User: The target is N-alpha-acetyltransferase 38, the NatC auxiliary subunit from Schizosaccharomyces pombe: MENGEILLTSWLNRSVHIEIFDERKFIGKFLCTDREGAAILSNTTEYNKGFSRALGLVVIPGKHIKSFSVRA

The starting antibody Fv, with each chain numbered sequentially, is: VH: EVQLVQSGAEVKKPGASVKVSCKASGYTITDYEMHWVRQAPGQGLEWIGYIIPEFDLTTYRRKFQGRVTMTADTSTSTVYMELSSLRSEDTAVYYCARGEDEDPGTGPIAYWGQGTLVTVSS VL: DVQVTQSPSSLSASVGDRVTITCRSSQSISYGGQNGYISWYLHKPGKAPQLLIYETSNRASGVPDRFSGSGSGTDFTLTISSLQPEDFATYYCQQYYGNLWTFGQGTKVEIK

The predicted pose of the binder on its target:
Amino acid sequence: MENGEILLTSWLNRSVHIEIFDERKFIGKFLCTDREGAAILSNTTEYNKGFSRALGLVVIPGKHIKSFSVRA
Amino acid sequence: EVQLVQSGAEVKKPGASVKVSCKASGYTITDYEMHWVRQAPGQGLEWIGYIIPEFDLTTYRRKFQGRVTMTADTSTSTVYMELSSLRSEDTAVYYCARGEDEDPGTGPIAYWGQGTLVTVSS
Amino acid sequence: DVQVTQSPSSLSASVGDRVTITCRSSQSISYGGQNGYISWYLHKPGKAPQLLIYETSNRASGVPDRFSGSGSGTDFTLTISSLQPEDFATYYCQQYYGNLWTFGQGTKVEIK
């Protein structure tokens, strides 16, 4: 609980980039993670080979995450 | 001091390709997205798409999907737009333009390149 | 697909007139509250577009006070309170929605 609260505070509304194993990529604002490692993002855009779509709130299961970067 | 300087005018035949460059100075190109917008003679402004150089992420308006490719070379601070299978209706002035917000596509555009005229004629 | 429609397509006015240009979006723009995300640009032949108004009502740096923007939901307005000779141009509204930019078709302002 304490580590989860500190992490959430440190990453709150930080922009992140996530690639999943099927090659789709996501940019969105980090809201939180669950105990199974899912990333929960707001204001999220999905990118796939020159196509994109706005998704809003997204849950990305941790098992699908190939890479995770916090944007500066 | 932000400047976007584009390559010179091009004359192409139908079916060819054109690659327009946009060299950025006064900022780090991985910090912002780069949009491309064109205007054909007698027509309004038409958005083509953008690239996020930091992650090499692109999105294109559906009309251009399959014909346009945007790339970035961070070592030269240059963004490129290539349009293939050119037609006469692709004759236009092409502008690069910097997005101003960290969120993709949300910011205003205060910084534009000078434009590159691409003429497609037989 | 989001559509953005400007009205009128063209107009003629005298120096000193108050001019109003409207922009209607096919999608309600309540992203970020009551003030949606519409920008306005001025474009003259042979020059790059110039940002006038961003985020519905904020004047860009160096833009004269006679330019103002307002609106919410689907309806947005650019107002030029006292038209000047240098304001002859085509004006575009531009919407961001769904990760896509859409420009209106333009409004040509001609000075009598």
């Amino acid at each position: 609980m304490e580590n989860g609260e500190i992490l959430l505070t440190s990453w709150l509304n930080r922009s992140v980039h996530i690639e999943i194993f099927d090659e789709r990529k996501f940019i969105g604002k980090f809201l939180c993670t669950d105990r199974e490692g899912a990333a929960i993002l707001s204001n999220t855009t999905e990118y796939n080979k020159g196509f994109s779509r706005a998704l809003g709130l997204v849950v990305i299961p941790g098992k699908h995450i190939k890479s995770f970067s916090v944007r500066a | 001091e932000v400047q976007l300087v584009q390559s010179g005018a091009e004359v192409k035949k139908p079916g060819a390709s054109v690659k327009v460059s946009c060299k950025a100075s006064g900022y780090t190109i991985t910090d912002y997205e780069m949009h491309w917008v064109r205007q054909a003679p007698g027509q309004g402004l038409e958005w083509i798409g953008y690239i996020i150089p930091e992650f090499d992420l692109t999105t294109y308006r559906r009309k251009f999907q399959g014909r346009v490719t945007m790339t970035a070379d961070t070592s030269t601070s240059t963004v490129y737009m290539e349009l293939s299978s050119l037609r006469s209706e692709d004759t236009a002035v092409y502008y690069c333009a910097r997005g101003e917000d960290e969120d993709p596509g949300t910011g205003p555009i205060a910084y534009w390149g000078q434009g590159t005229l691409v003429t497609v004629s037989s | 697909d989001v559509q953005v429609t400007q009205s009128p397509s063209s107009l003629s006015a005298s120096v000193g007139d108050r001019v109003t240009i409207t922009c209607r979006s096919s999608q309600s723009i309540s992203y970020g509250g009551q003030n949606g995300y519409i920008s306005w640009y001025l474009h003259k032949p042979g020059k790059a577009p110039q940002l006038l108004i961003y985020e519905t009502s904020n004047r860009a740096s160096g833009v004269p006070d006679r330019f103002s923007g307002s609106g919410s939901g689907t309806d947005f307005t650019l107002t030029i309170s006292s038209l000047q000779p240098e304001d002859f141009a085509t004006y575009y509204c531009q919407q961001y929605y769904g990760n896509l930019w859409t420009f209106g078709q333009g409004t040509k302002v001609e000075i009598k």

Model: All structures and binding outcomes here are computational predictions, not measurements.

User: What do light-chain G98N and N99T do?

Model: Light-chain G98 grazes target A54, while light-chain N99 rests against target T45 and hydrogen-bonds to S52. The mutant ranks higher and becomes the working design. The new asparagine bonds to the target's A54 backbone, and the threonine keeps the S52 bond while lying along S52, R53 and A54. A closer fit to this strand probably helps, though neither substitution is isolated.

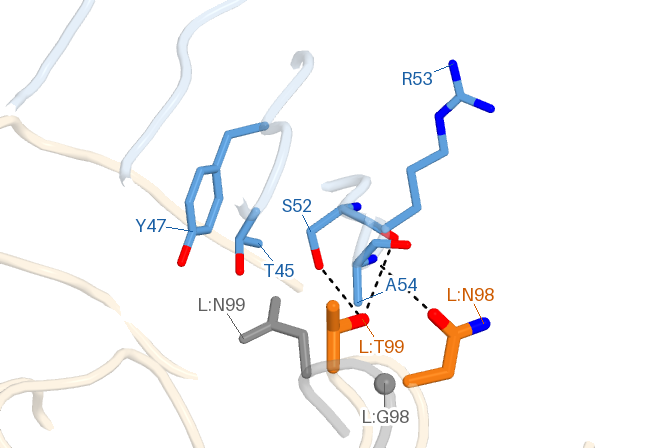
Light-chain G98N and N99T near target S52, R53 and A54, with old side chains gray, new ones orange and target residues blue. Each close-up shows one of several predicted models, with close polar atoms joined by dashes; some don't hold up in repeat predictions, and the text doesn't count them.

User: What about heavy-chain F55Y with light-chain Y31P and T99H?

Model: Heavy-chain F55 sits against target H17, I27, S69 and R71. Light-chain Y31 has no stable contact, and T99 lines the target's S52–A54 stretch. This combination is predicted to bind worse and is dropped. No reliable pose emerges, so contacts cannot explain why.

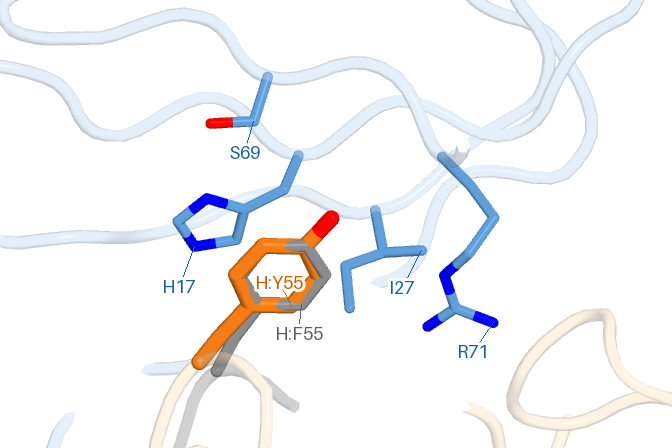
Heavy-chain F55Y with target H17, I27, S69 and R71.

User: And light-chain Y31N with Q34E?

Model: Neither original residue consistently reaches the target. The pair is predicted to be tolerated, without gain, so the working design stands. The asparagine stays out of contact and the glutamate only brushes target A54, suggesting that neither adds much.

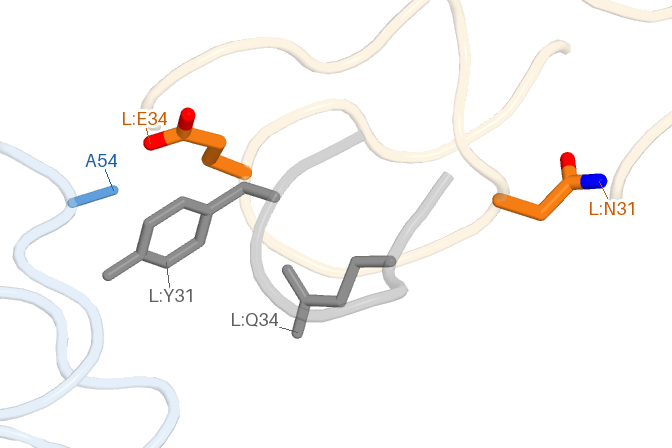
Light-chain Y31N and Q34E near target A54, with the old binder overlaid on the new pose.

User: How do heavy-chain T58Y and light-chain T99D fare?

Model: Heavy-chain T58 skims target Y47, G50 and F51, while light-chain T99 lies along target S52–A54. The mutant ranks slightly higher, and both substitutions are kept. The tyrosine leans on the target's K49–G50 loop, and the aspartate meets target T45 and bonds to S52. The larger ring plausibly covers loop surface that threonine hardly reaches, although its share of the gain is unknown.

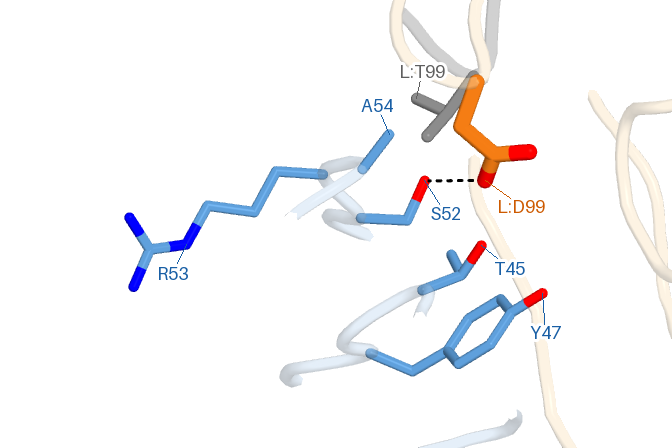
Light-chain T99D with target T45, S52, R53 and A54.

User: What happens with light-chain I29L, N35W and N98G?

Model: Light-chain I29 and N35 lack steady contacts, and N98 now only grazes target A54. The result is a poorer predicted binder and is set aside. The tryptophan reaches target N43 and A54, but heavy-chain Y58 loses target K49, and heavy-chain T59 loses its bond to the target's S52 backbone. Those losses may outweigh the added packing.

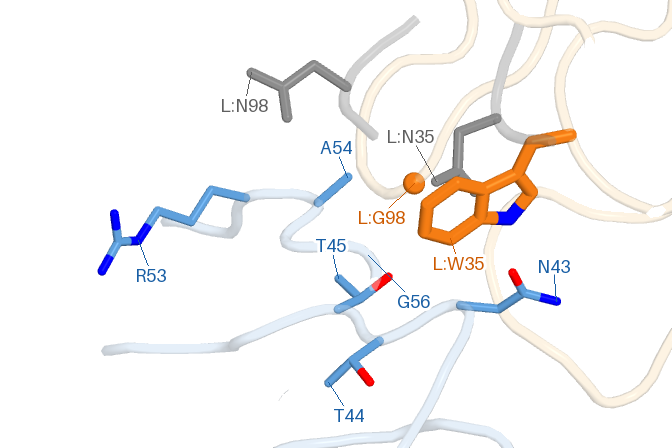
Light-chain N35W and N98G near target N43, T45 and A54.

User: And light-chain N98V alone?

Model: The asparagine has just that glancing contact with target A54. The ranking is essentially unchanged, so asparagine stays. Valine settles against target T45 and A54, while hydrogen bonds from heavy-chain T59 and light-chain D99 to target S52 disappear, perhaps an even trade.

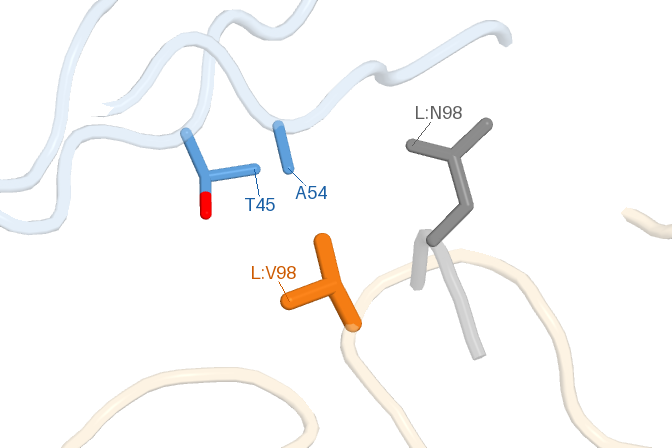
Light-chain N98V beside target T45 and A54, with the old binder overlaid on the new pose.

User: What about heavy-chain F55L with light-chain N98E?

Model: The phenylalanine covers target H17, I27, S69 and R71, and the asparagine skims A54. The pair is expected to reduce affinity and is not kept. Leucine retains target H17 and R71 but misses I27 and S69, while the glutamate rests on A54. Heavy-chain E54 also loses its salt bridge to target R71. Leucine may cover these strands less well than a flat ring.

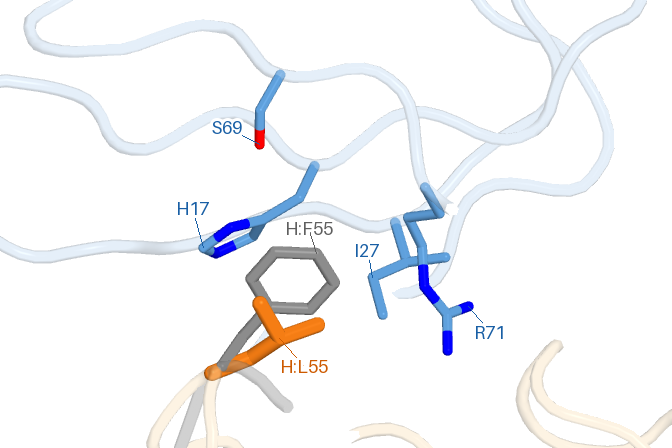
Heavy-chain F55L with target H17, I27, S69 and R71.

User: Suppose heavy-chain Y58T and D103E come with light-chain N35F?

Model: Heavy-chain Y58 rests on target K49 and G50, heavy-chain D103 forms a salt bridge with target K29, and light-chain N35 has no regular partner. This mutant ranks far lower and is discarded. Threonine hardly reaches the loop, and glutamate trades the salt bridge for contact with target N43. Either loss could matter, despite the phenylalanine meeting target A54 and L55.

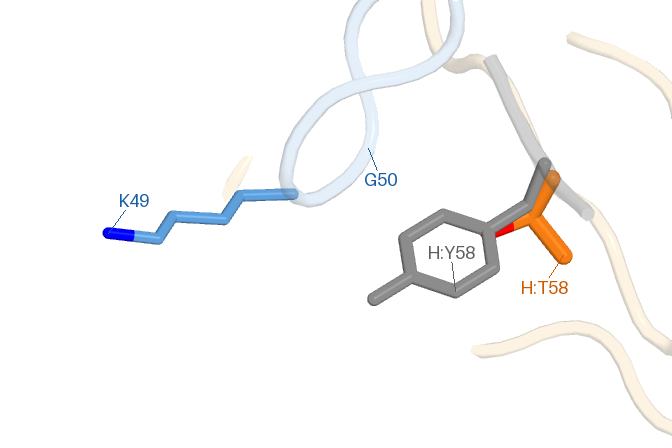
Heavy-chain Y58T beside target K49 and G50.

User: What do light-chain Q34P, N35F and D99T give?

Model: Light-chain Q34 and N35 make no lasting contact, while D99 touches target T45 and bonds to S52. They give a slightly better predicted binder, which becomes the working design. Proline brushes target N43, phenylalanine sits on A54, and threonine again lines S52–A54 with the S52 bond intact. Together they may bury more of this strand, including the small nonpolar alanine.

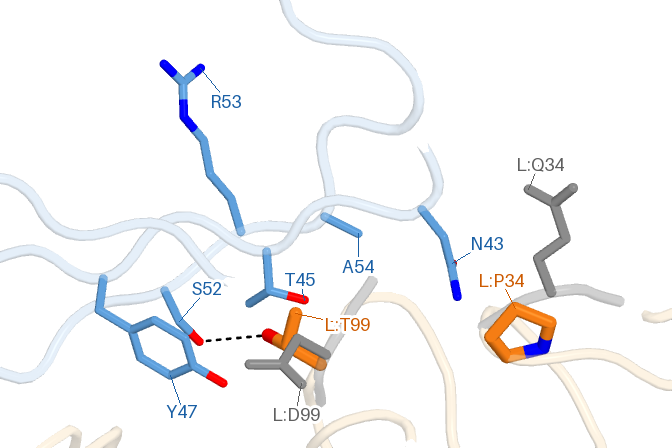
Light-chain D99T and Q34P near target N43, S52, R53 and A54.

User: How about heavy-chain P104Y?

Model: The proline lies against target I27. Replacing it is predicted to be damaging, so it stays. Tyrosine instead presses on target R71 and hydrogen-bonds to it, while heavy-chain F55 loses target S69 and R71. The new ring apparently competes with an existing one for the same arginine.

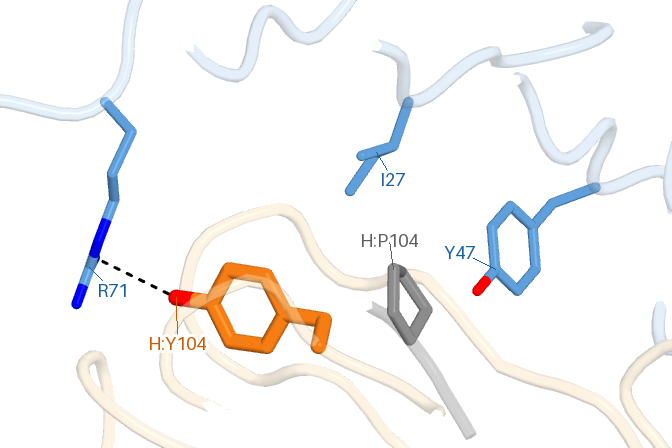
Heavy-chain P104Y with target I27, Y47 and R71.

User: And heavy-chain F55S with D103A?

Model: The phenylalanine spans target H17, I27, S69 and R71, while the aspartate now only skims N43. The mutant is predicted to bind worse and is left behind. Serine bonds through its backbone to target K25 but replaces none of the ring's packing, and alanine merely grazes target S15 and I27. The heavy-chain E54 salt bridge also goes. Lost aromatic coverage is a likely contributor.

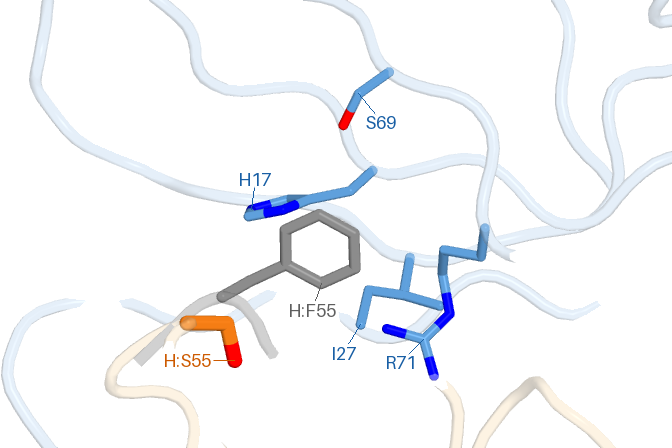
Heavy-chain F55S with target H17, I27, S69 and R71.

User: What follows from heavy-chain E54Q and light-chain T99W?

Model: The glutamate pairs with target R71, and the threonine fits along target S52–A54. This mutant ranks far lower, leaving the working design unchanged. There is no dependable pose to interpret. Removing a charge partner and crowding the strand are both chemically plausible, but remain guesses.

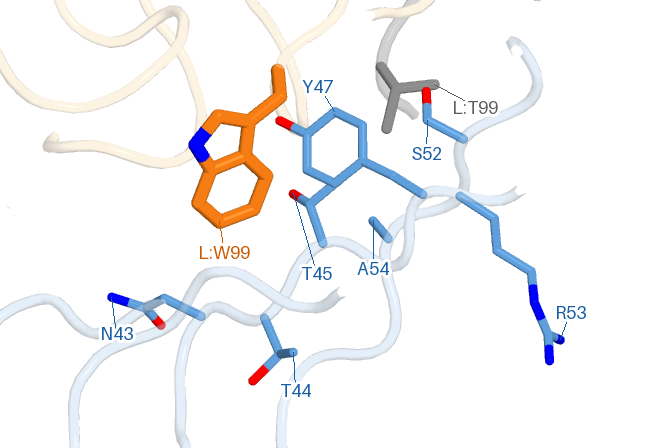
Light-chain T99W with target T45, S52, R53 and A54.

User: What about heavy-chain I52V and light-chain N98G?

Model: The isoleucine lightly touches target Y47 and R71, and the asparagine again bonds to the target's A54 backbone. The mutant ranks about level and is not adopted. Valine only grazes target R71 and glycine makes no stable contact, suggesting that the A54 bond is dispensable here.

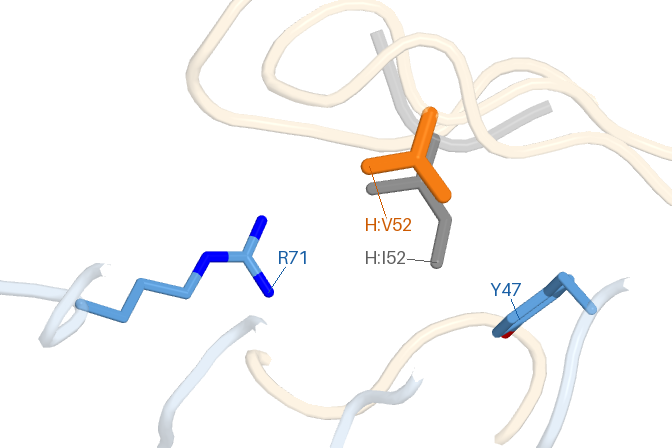
Heavy-chain I52V near target Y47 and R71.

User: And heavy-chain D103N by itself?

Model: The aspartate makes only marginal contact with target N43. The substitution is expected to reduce affinity and is rejected. Asparagine finds no steady partner, and neighboring heavy-chain P104 shifts from target I27 to R71. The negative charge may matter, since the aspartate pairs with target K29 in some other poses.

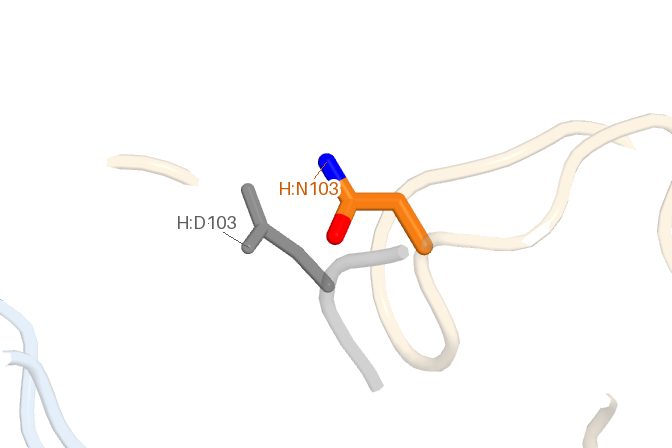
Heavy-chain D103N, with the old binder overlaid on the new pose and no target residue close enough to draw.

User: What does heavy-chain E33A do?

Model: The glutamate has no consistent contact with the target. The substitution is predicted to be advantageous and joins the working design. Alanine makes no steady contact either. Elsewhere, the heavy-chain D56 backbone gains a bond to target K25, and heavy-chain L57 loses target H17. These shifts do not clearly explain the gain, which may be indirect.

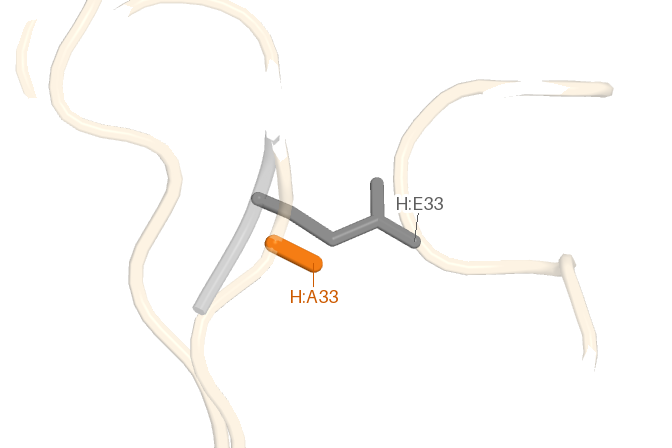
Heavy-chain E33A, with no target residue close enough to draw.

User: How do heavy-chain D31Y, Y50L and Y58W fare?

Model: Heavy-chain D31 brushes target R71, heavy-chain Y50 both contacts and hydrogen-bonds to target Y47, and heavy-chain Y58 covers target K49 and G50. The mutant is a far poorer predicted binder and is dropped. Tryptophan keeps the loop contacts and the new tyrosine's backbone bonds to target R71, but leucine loses Y47. That loss is a reasonable suspect, though heavy-chain F55 also gives up target S69 and R71.

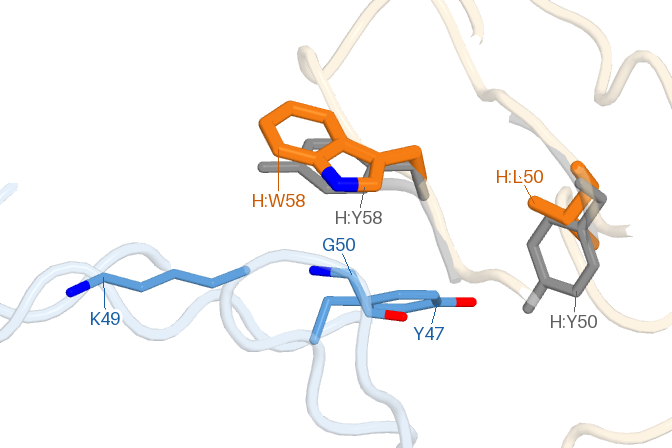
Heavy-chain Y58W and Y50L with target Y47, K49 and G50.

User: What about heavy-chain Y58T with light-chain T99N?

Model: The tyrosine rests on target K49 and G50, while the threonine bonds to target S52 and contacts R53 and A54. Restoring both starting residues is predicted to be highly damaging, so neither is kept. The new threonine only skims the loop, and asparagine retains an S52 bond but exchanges target R53 and A54 for T45. Reduced coverage at either site could be responsible.

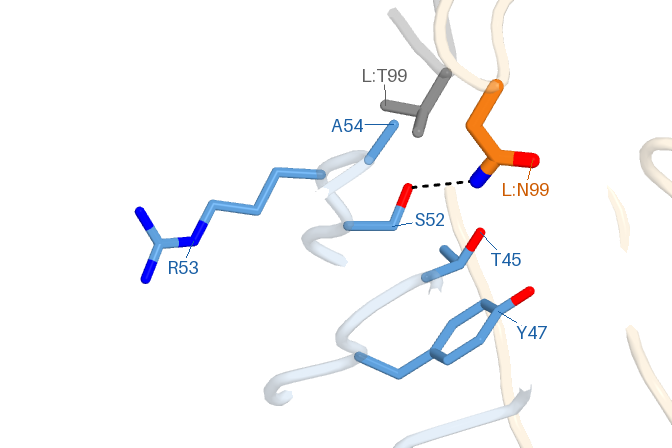
Light-chain T99N with target T45, S52, R53 and A54.

User: And heavy-chain F55Y with light-chain N98G?

Model: The phenylalanine now contacts target H17, S69 and R71, with a backbone bond to K25, and the asparagine bonds to the target's A54 backbone. The mutant ranks far lower and is discarded. Tyrosine keeps target H17 and K25 and gains I27 but loses S69 and R71, while glycine only grazes A54. Because light-chain N98G is tolerated alongside heavy-chain I52V, the added hydroxyl is the likelier cause, though it is never tested alone.

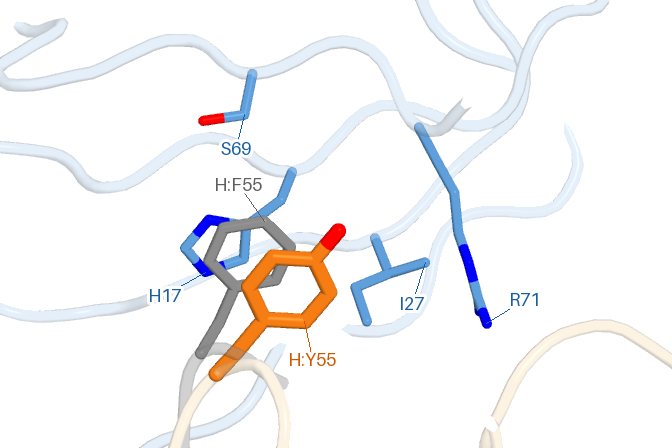
Heavy-chain F55Y beside target H17, I27, S69 and R71.

User: Which design is best overall?

Model: It carries heavy-chain E33A and T58Y with light-chain Q34P, N35F, G98N and N99T: VH: EVQLVQSGAEVKKPGASVKVSCKASGYTITDYAMHWVRQAPGQGLEWIGYIIPEFDLYTYRRKFQGRVTMTADTSTSTVYMELSSLRSEDTAVYYCARGEDEDPGTGPIAYWGQGTLVTVSS VL: DVQVTQSPSSLSASVGDRVTITCRSSQSISYGGPFGYISWYLHKPGKAPQLLIYETSNRASGVPDRFSGSGSGTDFTLTISSLQPEDFATYYCQQYYNTLWTFGQGTKVEIK

It ranks far higher than the starting antibody, and its predicted interface is moderately confident.

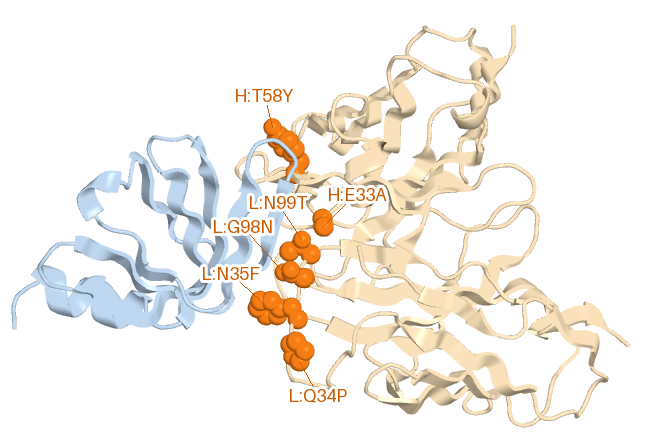
The whole final complex, with the target pale blue, the binder pale orange and side chains that differ from the start as orange spheres.

User: What does this target want from a binder?

Model: The predictions favor an interface built around the heavy chain's CDR-H2, with aromatic rings covering the target's strands and loop. Heavy-chain Y50 meets target Y47, heavy-chain F55 covers target H17, S69 and R71, and heavy-chain Y58 rests on target K49 and G50. Acidic heavy-chain E54 pairs with target R71, while nonpolar heavy-chain L57 and P104 cover target I27. Heavy-chain T59, Y60 and Q65 add hydrogen bonds to target S52 or G50. Single substitutions also support a compact proline at heavy-chain 104, a charged aspartate at 103 and alanine over glutamate at 33.

On the light chain, they favor a small hydrogen-bonding residue at 99, such as threonine, facing target S52. Light-chain F35 adds packing on target A54, though its separate value is unknown, and light-chain 98 accepts some variety.

They disfavor tyrosine at heavy-chain 104 and asparagine at 103. Mutants that replace heavy-chain Y50, E54, F55 or Y58, or put a bulky ring at light-chain 99, also rank lower, although those warnings all come from combined substitutions.